A tryptophan on one strand of the target, a Roadblock/LAMTOR2 domain-containing protein from an unclassified Polaromonas, offered both a broad aromatic ring and a backbone available for pairing. Nearby lay nonpolar helical surface and an arginine-bearing loop. The binder was an 89-residue miniprotein. All structures and changes in binding described here were predicted by computation, not observed in experiments.

Target sequence: MASDEFRAAWARLNEDCPQVQGAVLATREGLLLSASGCLQDEVSAASAADLAERVEQNLSLMVSTQCSELLIWAAPSVWYLTRLAVPCVLMVCATPACRTGALRLAGQNVARQLSQLLVQAELSAREERDCPAP

Starting binder: GPPPPIFIRIRGDDPVPFPFDFGGWVPVFVFIDEDEFEDIDWDELDGLDDPDKLRRFLSNFVSPELLALLPLDDPNAIFILVIPPDPNQ

Structure prediction before any mutation:
Amino acid sequence: MASDEFRAAWARLNEDCPQVQGAVLATREGLLLSASGCLQDEVSAASAADLAERVEQNLSLMVSTQCSELLIWAAPSVWYLTRLAVPCVLMVCATPACRTGALRLAGQNVARQLSQLLVQAELSAREERDCPAP
Amino acid sequence: GPPPPIFIRIRGDDPVPFPFDFGGWVPVFVFIDEDEFEDIDWDELDGLDDPDKLRRFLSNFVSPELLALLPLDDPNAIFILVIPPDPNQ
Repeated sequence: MASDEFRAAWARLNEDCPQVQGAVLATREGLLLSASGCLQDEVSAASAADLAERVEQNLSLMVSTQCSELLIWAAPSVWYLTRLAVPCVLMVCATPACRTGALRLAGQNVARQLSQLLVQAELSAREERDCPAP
Repeated sequence: GPPPPIFIRIRGDDPVPFPFDFGGWVPVFVFIDEDEFEDIDWDELDGLDDPDKLRRFLSNFVSPELLALLPLDDPNAIFILVIPPDPNQ
């Protein structure tokens, strides 16, 4: 169920931005929830969560403004990182041939889709817990 | 104290996991306020892996004195743009 819907979300990301080479969805604590392409491993999930946390810590010392999105140029790759509406992070890797605005838009769209999927999965799990035991 | 900035380097055909400490990498964080970000030409954000393009982009936001101090030609430098929150929040 959730696995097929996550695969569809990753396919949509690649349709929207063909230069995407991989993506990872992780909890705020760094646990892998789903991934595609070159980021299919636990280290990538932990790294995304750690990066998001380190940026937040540095921003709180420098400015009062919250930050949810990063763009990162680390030749030969471009990365997009965002927090979701749920306590999760998304990190996307693309080639520099991509249009940066297209990468951001594709990342925002899949982040919204993943957030909706995660909310629905939580509602389904609550319904299973609330069902009377036979 | 706060943790040092995170450096990300991707190599070759096989992606390298993010290192948690970076030893030799130098991040360049750019924090653009909300008003300046609304005026950004997104075409100017394409290809910033090229140091000459990156220098031209940064000249819009940092003084010439600060720009001269940034290690933009260092092959271990990583440029990180922090996107401000949605102004319609």

In the starting model, the binder's second strand ran alongside the target strand, with F79, L81 and I83 forming backbone hydrogen bonds to target W73, L71 and E69, respectively. In a binder loop, W42 lay against target L71, T100, G101 and R104, while D43 and D46 formed salt bridges with target R99. Each step changed the template, meaning the best design so far, and was compared with it.

In step 1, F18R+E34K was predicted to be beneficial. Neither loop position 18 nor helix position 34 of the binder made steady contact with the target, before or after. The binder settled differently and its I80 reached target L70, but the contacts did not reveal which change helped, or why. This variant became the template.

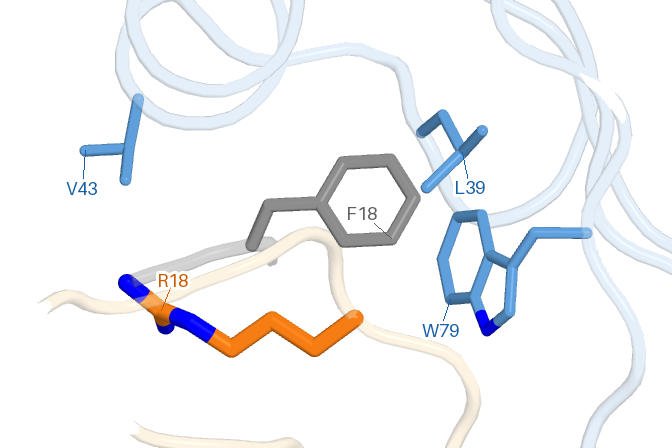
F18R near target L39, V43 and W79, with the old binder laid onto the new pose, the old side chain in gray, the new in orange and target residues in blue. Throughout, dashed lines are the polar contacts of just the one model drawn; some don't hold up in repeat predictions, and the text doesn't count them.

Step 2, L81I+P85K, was predicted to be strongly deleterious. Isoleucine preserved the strand's backbone bond to target L71 and the contact with target W73, but lost side-chain contact with L71. K85 added a backbone bond to target Q66, while binder D49 left target A75. Branching close to the backbone may have fitted position 81 poorly, though the two changes were not separated.

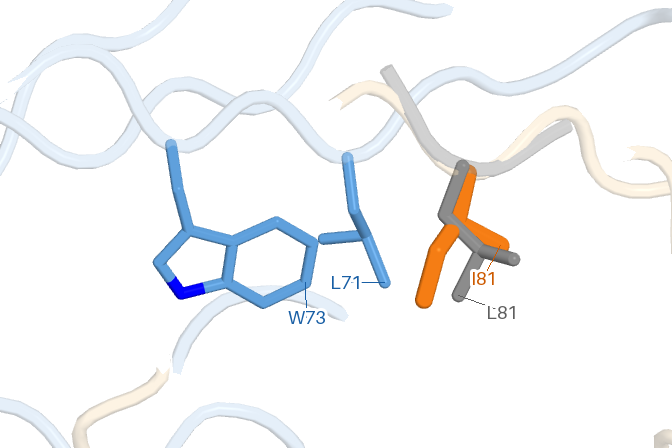
L81I with target L71 and W73.

D46E+D49R, in step 3, was predicted to destabilize the complex greatly. The longer acid at loop position 46 kept its hydrogen bonds to target T100 but lost the salt bridge to target R99. R49 traded target A75 for W73 and backbone bonds to P96 and C98, and binder L45 left target T100. Aspartate's shorter reach may have suited this site better, and an added positive charge near R99 may also have been costly.

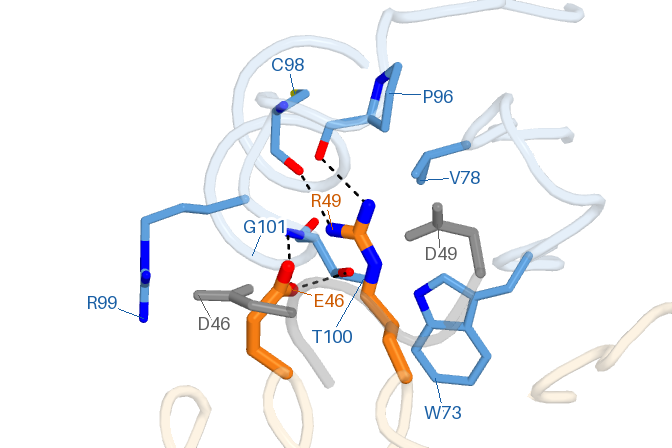
D46E+D49R with target W73, P96, C98, R99 and T100.

For P17Y+F79H in step 4, the prediction was also strongly deleterious. Binder loop position 17 remained off the target, and H79 retained the backbone bond to target W73. However, binder D46 and D49 lost their links to target R99 and A75. A more polar ring beside the tryptophan may have unsettled the neighboring binder loop.

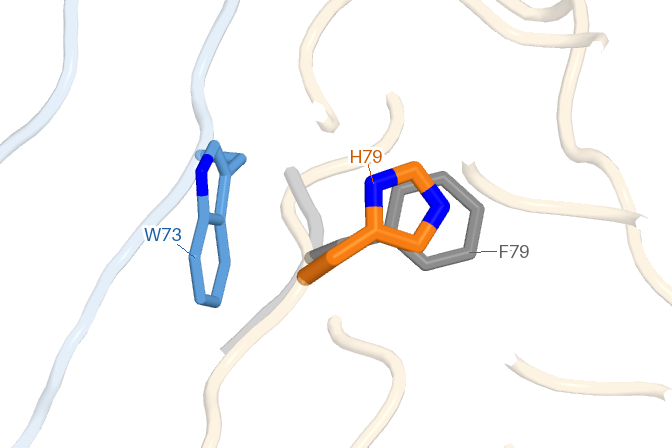
F79H with target W73.

Step 5 introduced P15A+L81I, which was predicted to destabilize the complex. Binder loop position 15 had no steady contact as either residue, and I81 again lost side-chain contact with target L71. The recurrence pointed toward a preference for leucine, although removing a proline could also have loosened the binder.

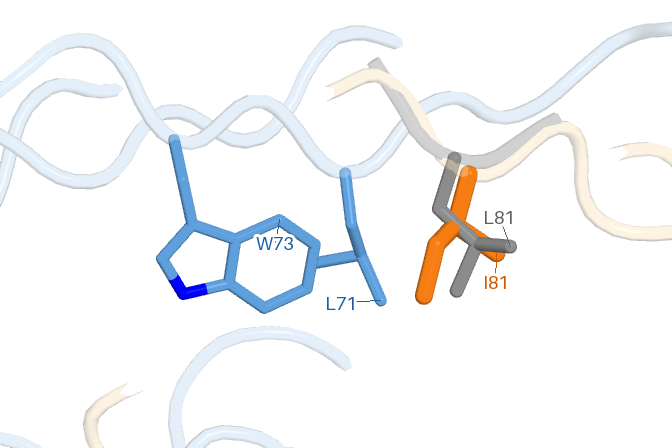
L81I beside target L71 and W73.

W42L+L45Y was predicted to be deleterious in step 6. The smaller L42 still touched target T100 and G101 but no longer reached L71 or R104, and Y45 held target T100 only through backbone bonding. The binder moved, and although new hydrogen bonds formed, its D43 and D46 lost their salt bridges to target R99. The loop seemed to depend on its original side chains to position these acids.

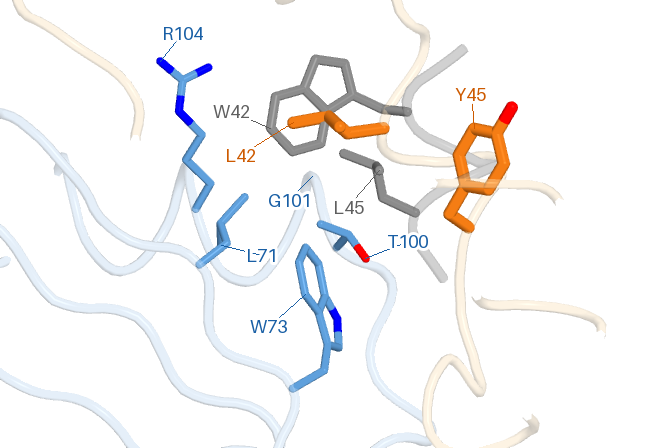
W42L+L45Y with target L71, W73, T100, G101 and R104.

In step 7, P15V+L48Y was predicted to destabilize the complex markedly. V15 gained contact with target M62, and Y48 rested against target W73 as leucine had. The binder nevertheless shifted, separating its D49 from target A75. The bulkier ring may have crowded the loop beside the tryptophan.

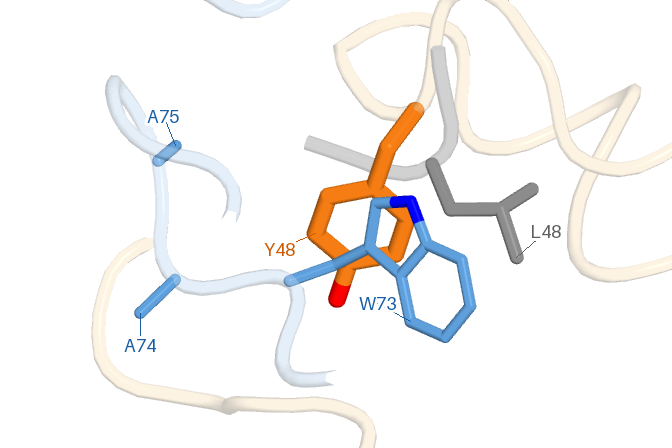
L48Y with target W73, A74 and A75.

Step 8, W42F+L81P, was predicted to be highly deleterious. The variant could not be placed reliably on the target, so its contacts were unknown. Proline lacks the amide hydrogen used in strand pairing and probably disrupted the link to target L71, while phenylalanine offered less surface than tryptophan in the binder loop.

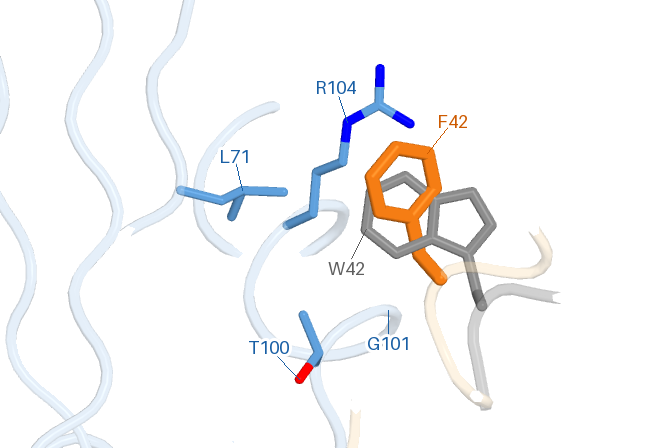
W42F with target L71, T100, G101 and R104.

The combination F22Y+L81M+I83V in step 9 was predicted to destabilize the complex severely. Y22 lost the binder loop's glancing contact with target L51 and R54. M81 reproduced leucine's contacts, while the shorter V83 kept target E69 and L71 but fell short of R104. These modest losses did not readily explain so large a penalty.

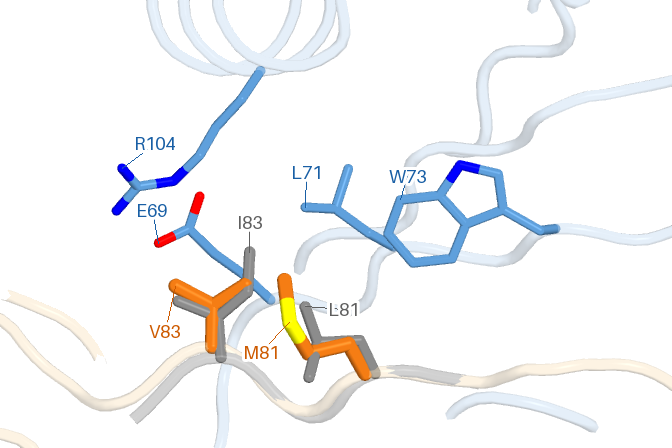
L81M+I83V with target E69, L71, W73 and R104.

R18I+D49W, in step 10, was predicted to be deleterious. I18 reached target N58, and W49 extended beyond the aspartate's partners, target A75 and P96, onto W73, P76, S77 and V78. Broader contact thus brought no predicted gain, perhaps because this loop position suited a small acid better than a large side chain.

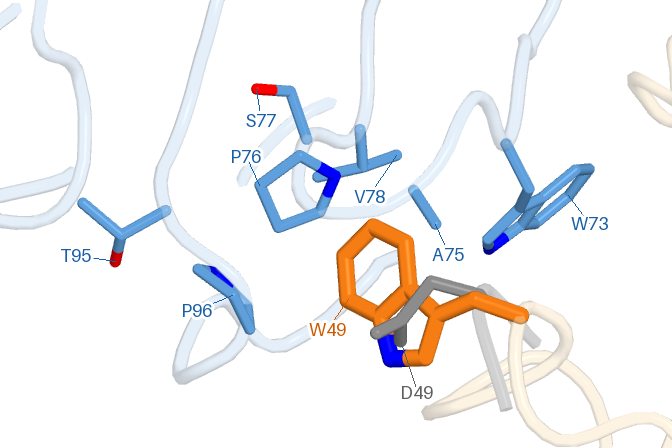
D49W with target W73, A75, P76, S77, V78 and P96.

Step 11, F20L+V82R+Q89N, was predicted to be roughly neutral, and the template was retained. L20 gained target N58, and the binder's terminal residue stayed clear of the target. On the pairing strand, R82 kept target L70 and exchanged C67 for V63, its aliphatic stem possibly standing in for valine. Binder L81 lost side-chain contact with target L71, suggesting that this loss alone did not account for the L81I outcomes.

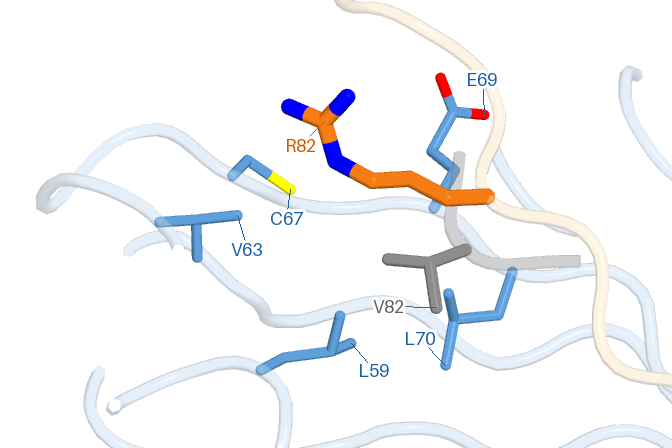
V82R with target L59, V63, C67, E69 and L70.

In step 12, P17Y+D46Y+P85N was predicted to be strongly deleterious. Y17 made no steady contact, and N85 gained a backbone bond to target Q66. Y46 merely grazed target P96 through R99, giving up the salt bridge and the hydrogen bonds to T100. Binder D43 also lost its salt bridge as the binder moved. A large neutral ring probably could not replace a compact carboxylate here.

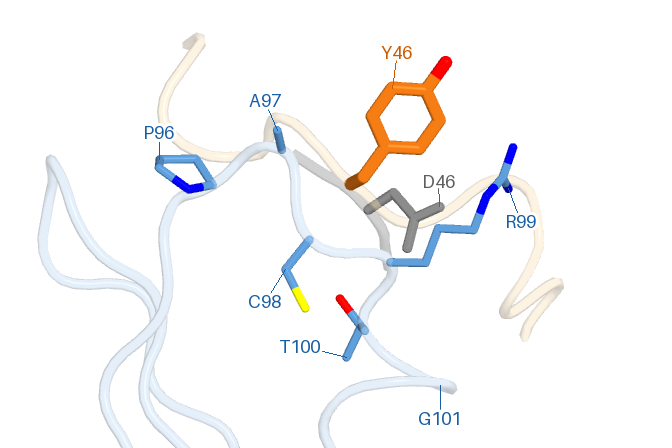
D46Y with target P96, A97, C98, R99 and T100.

P4R+F29Y+A77F was predicted to destabilize the complex in step 13. R4 stayed off the target, Y29 on the binder's first strand kept contact with target V55, and F77 on the second only brushed target W73 and A74. The binder shifted and its D49 left target A75. The added hydroxyl may have been unwelcome beside valine, but no single cause was evident.

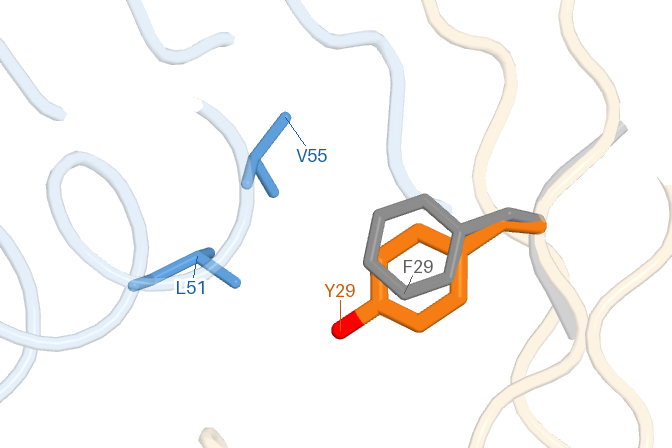
F29Y with target L51 and V55.

Step 14 combined R18L+F22L+L81I and was predicted to be deleterious. L18 touched target N58, whereas L22 lost the light contact with target L51 and R54. I81 once more lost side-chain contact with target L71, and binder D49 left target A75. L81I had now lowered predicted binding alongside several different changes, strengthening the inference against it.

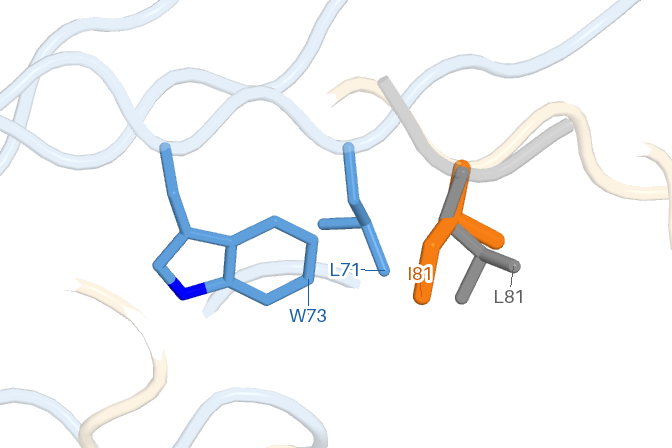
L81I against target L71 and W73.

For D13F+P15V+I78V in step 15, the predicted effect was about neutral, so the template stood. Binder loop positions 13 and 15 remained away from the target. V78 kept isoleucine's contact with target A74, and binder W25 gained target I72 and A74. The smaller strand residue appeared sufficient and may have made room for that ring.

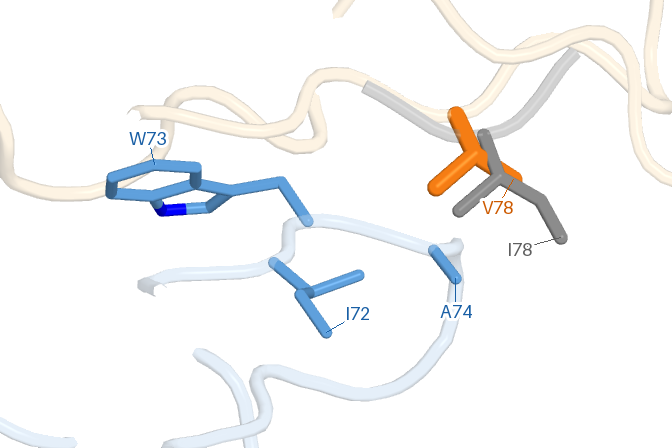
I78V with target I72, W73 and A74.

In step 16, F22I+L48K was predicted to destabilize the complex greatly. No dependable binding arrangement emerged. In the template, F22 had skimmed target L51 and R54, and L48 had rested on target W73. Replacing that compact nonpolar contact with a long, charged side chain was a plausible cause, although F22I may have contributed.

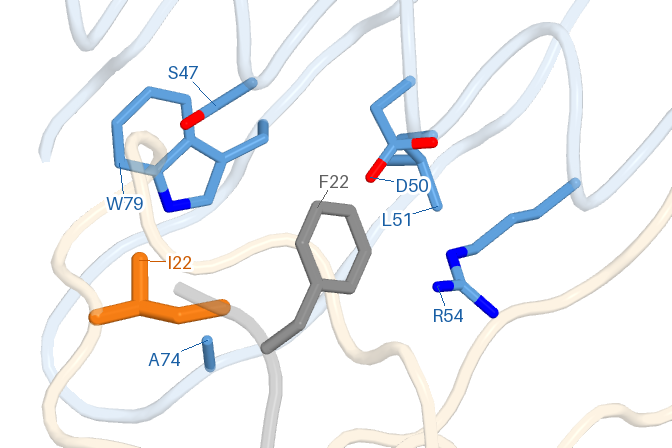
F22I near target L51, R54, A74 and W79, with the variant laid onto the earlier design's pose.

Step 17, F22Y+W42E, was predicted to be deleterious. Y22 kept a faint contact with target L51 and R54. E42 only grazed target G101, abandoning L71, T100 and R104, and formed no salt bridge with that arginine. A large ring seemed to suit this loop position better than a charge.

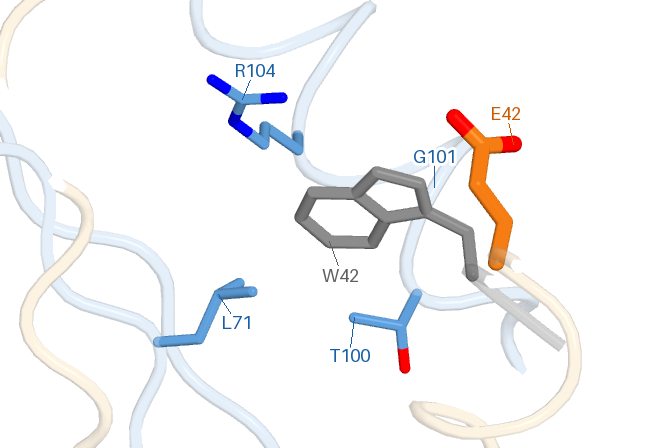
W42E with target L71, T100, G101 and R104.

P17E+F79L, in step 18, was predicted to destabilize the complex. E17 remained off the target. L79 preserved the backbone bond to target W73 and added side-chain contact with it, while binder I83 lost target R104. The contacts did not explain the outcome well, and since both changes at position 79 had accompanied loss of P17, either position could have been responsible.

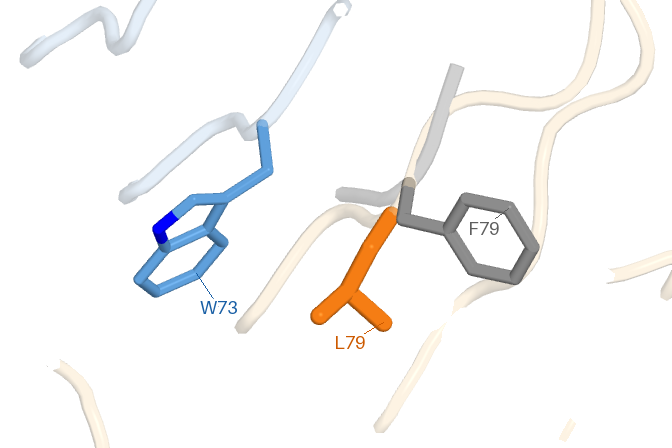
F79L with target W73.

In step 19, I78V+P84L+P85K was predicted to stabilize the complex. V78 kept target A74, and binder W25 again reached target I72. L84 met target L59 and T65 where proline had made no steady contact, and K85 bonded through its backbone to target T65 and Q66. Binder F37 gained target L71, while W42 withdrew from target L71, T100 and R104, and K34 came close to the like-charged R104. Replacing both prolines probably extended the strand pairing and added nonpolar contact. P84L was the only previously untried change, but it was not tested alone. This variant became the template.

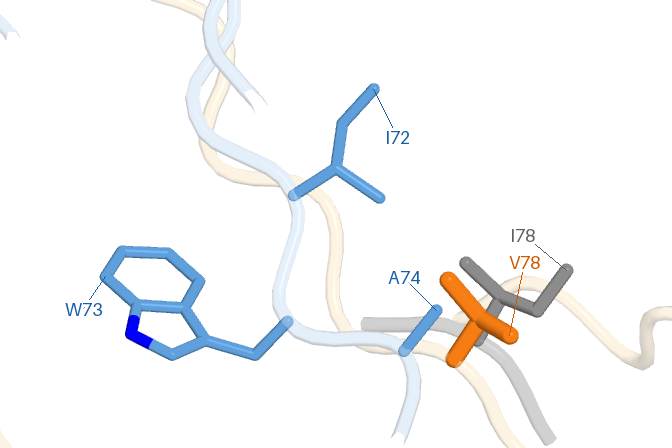
I78V beside target I72, W73 and A74.

The step 19 design, carrying F18R+E34K+I78V+P84L+P85K, had the best predicted binding overall, improving on the start with a confidently modelled interface.

Final binder: GPPPPIFIRIRGDDPVPRPFDFGGWVPVFVFIDKDEFEDIDWDELDGLDDPDKLRRFLSNFVSPELLALLPLDDPNAVFILVILKDPNQ

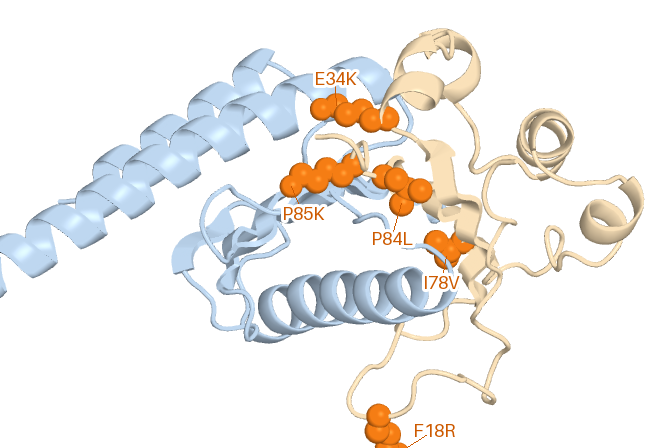
The whole final complex, with the target in pale blue, the binder in pale orange and side chains that differ from the start as orange spheres.

Overall, the predictions favored a binder strand paired with target W73, L71 and E69 and continued toward Q66. Along it they favored phenylalanine at 79, leucine at 81, isoleucine at 83, and a nonpolar residue at 84 facing target L59 and T65, while valine sufficed at 78. In the binder loop, they favored aspartates at 43 and 46 for target R99, leucines at 45 and 48 near target T100 and W73, a small acid at 49, and tryptophan at 42, although its contacts could vary. Because changes always came in groups, each preference remained an inference. On that basis, the predictions argued against proline within the paired strand, isoleucine at 81, a smaller or charged residue at 42, a longer or neutral one at 46, and added bulk or positive charge at 48 and 49.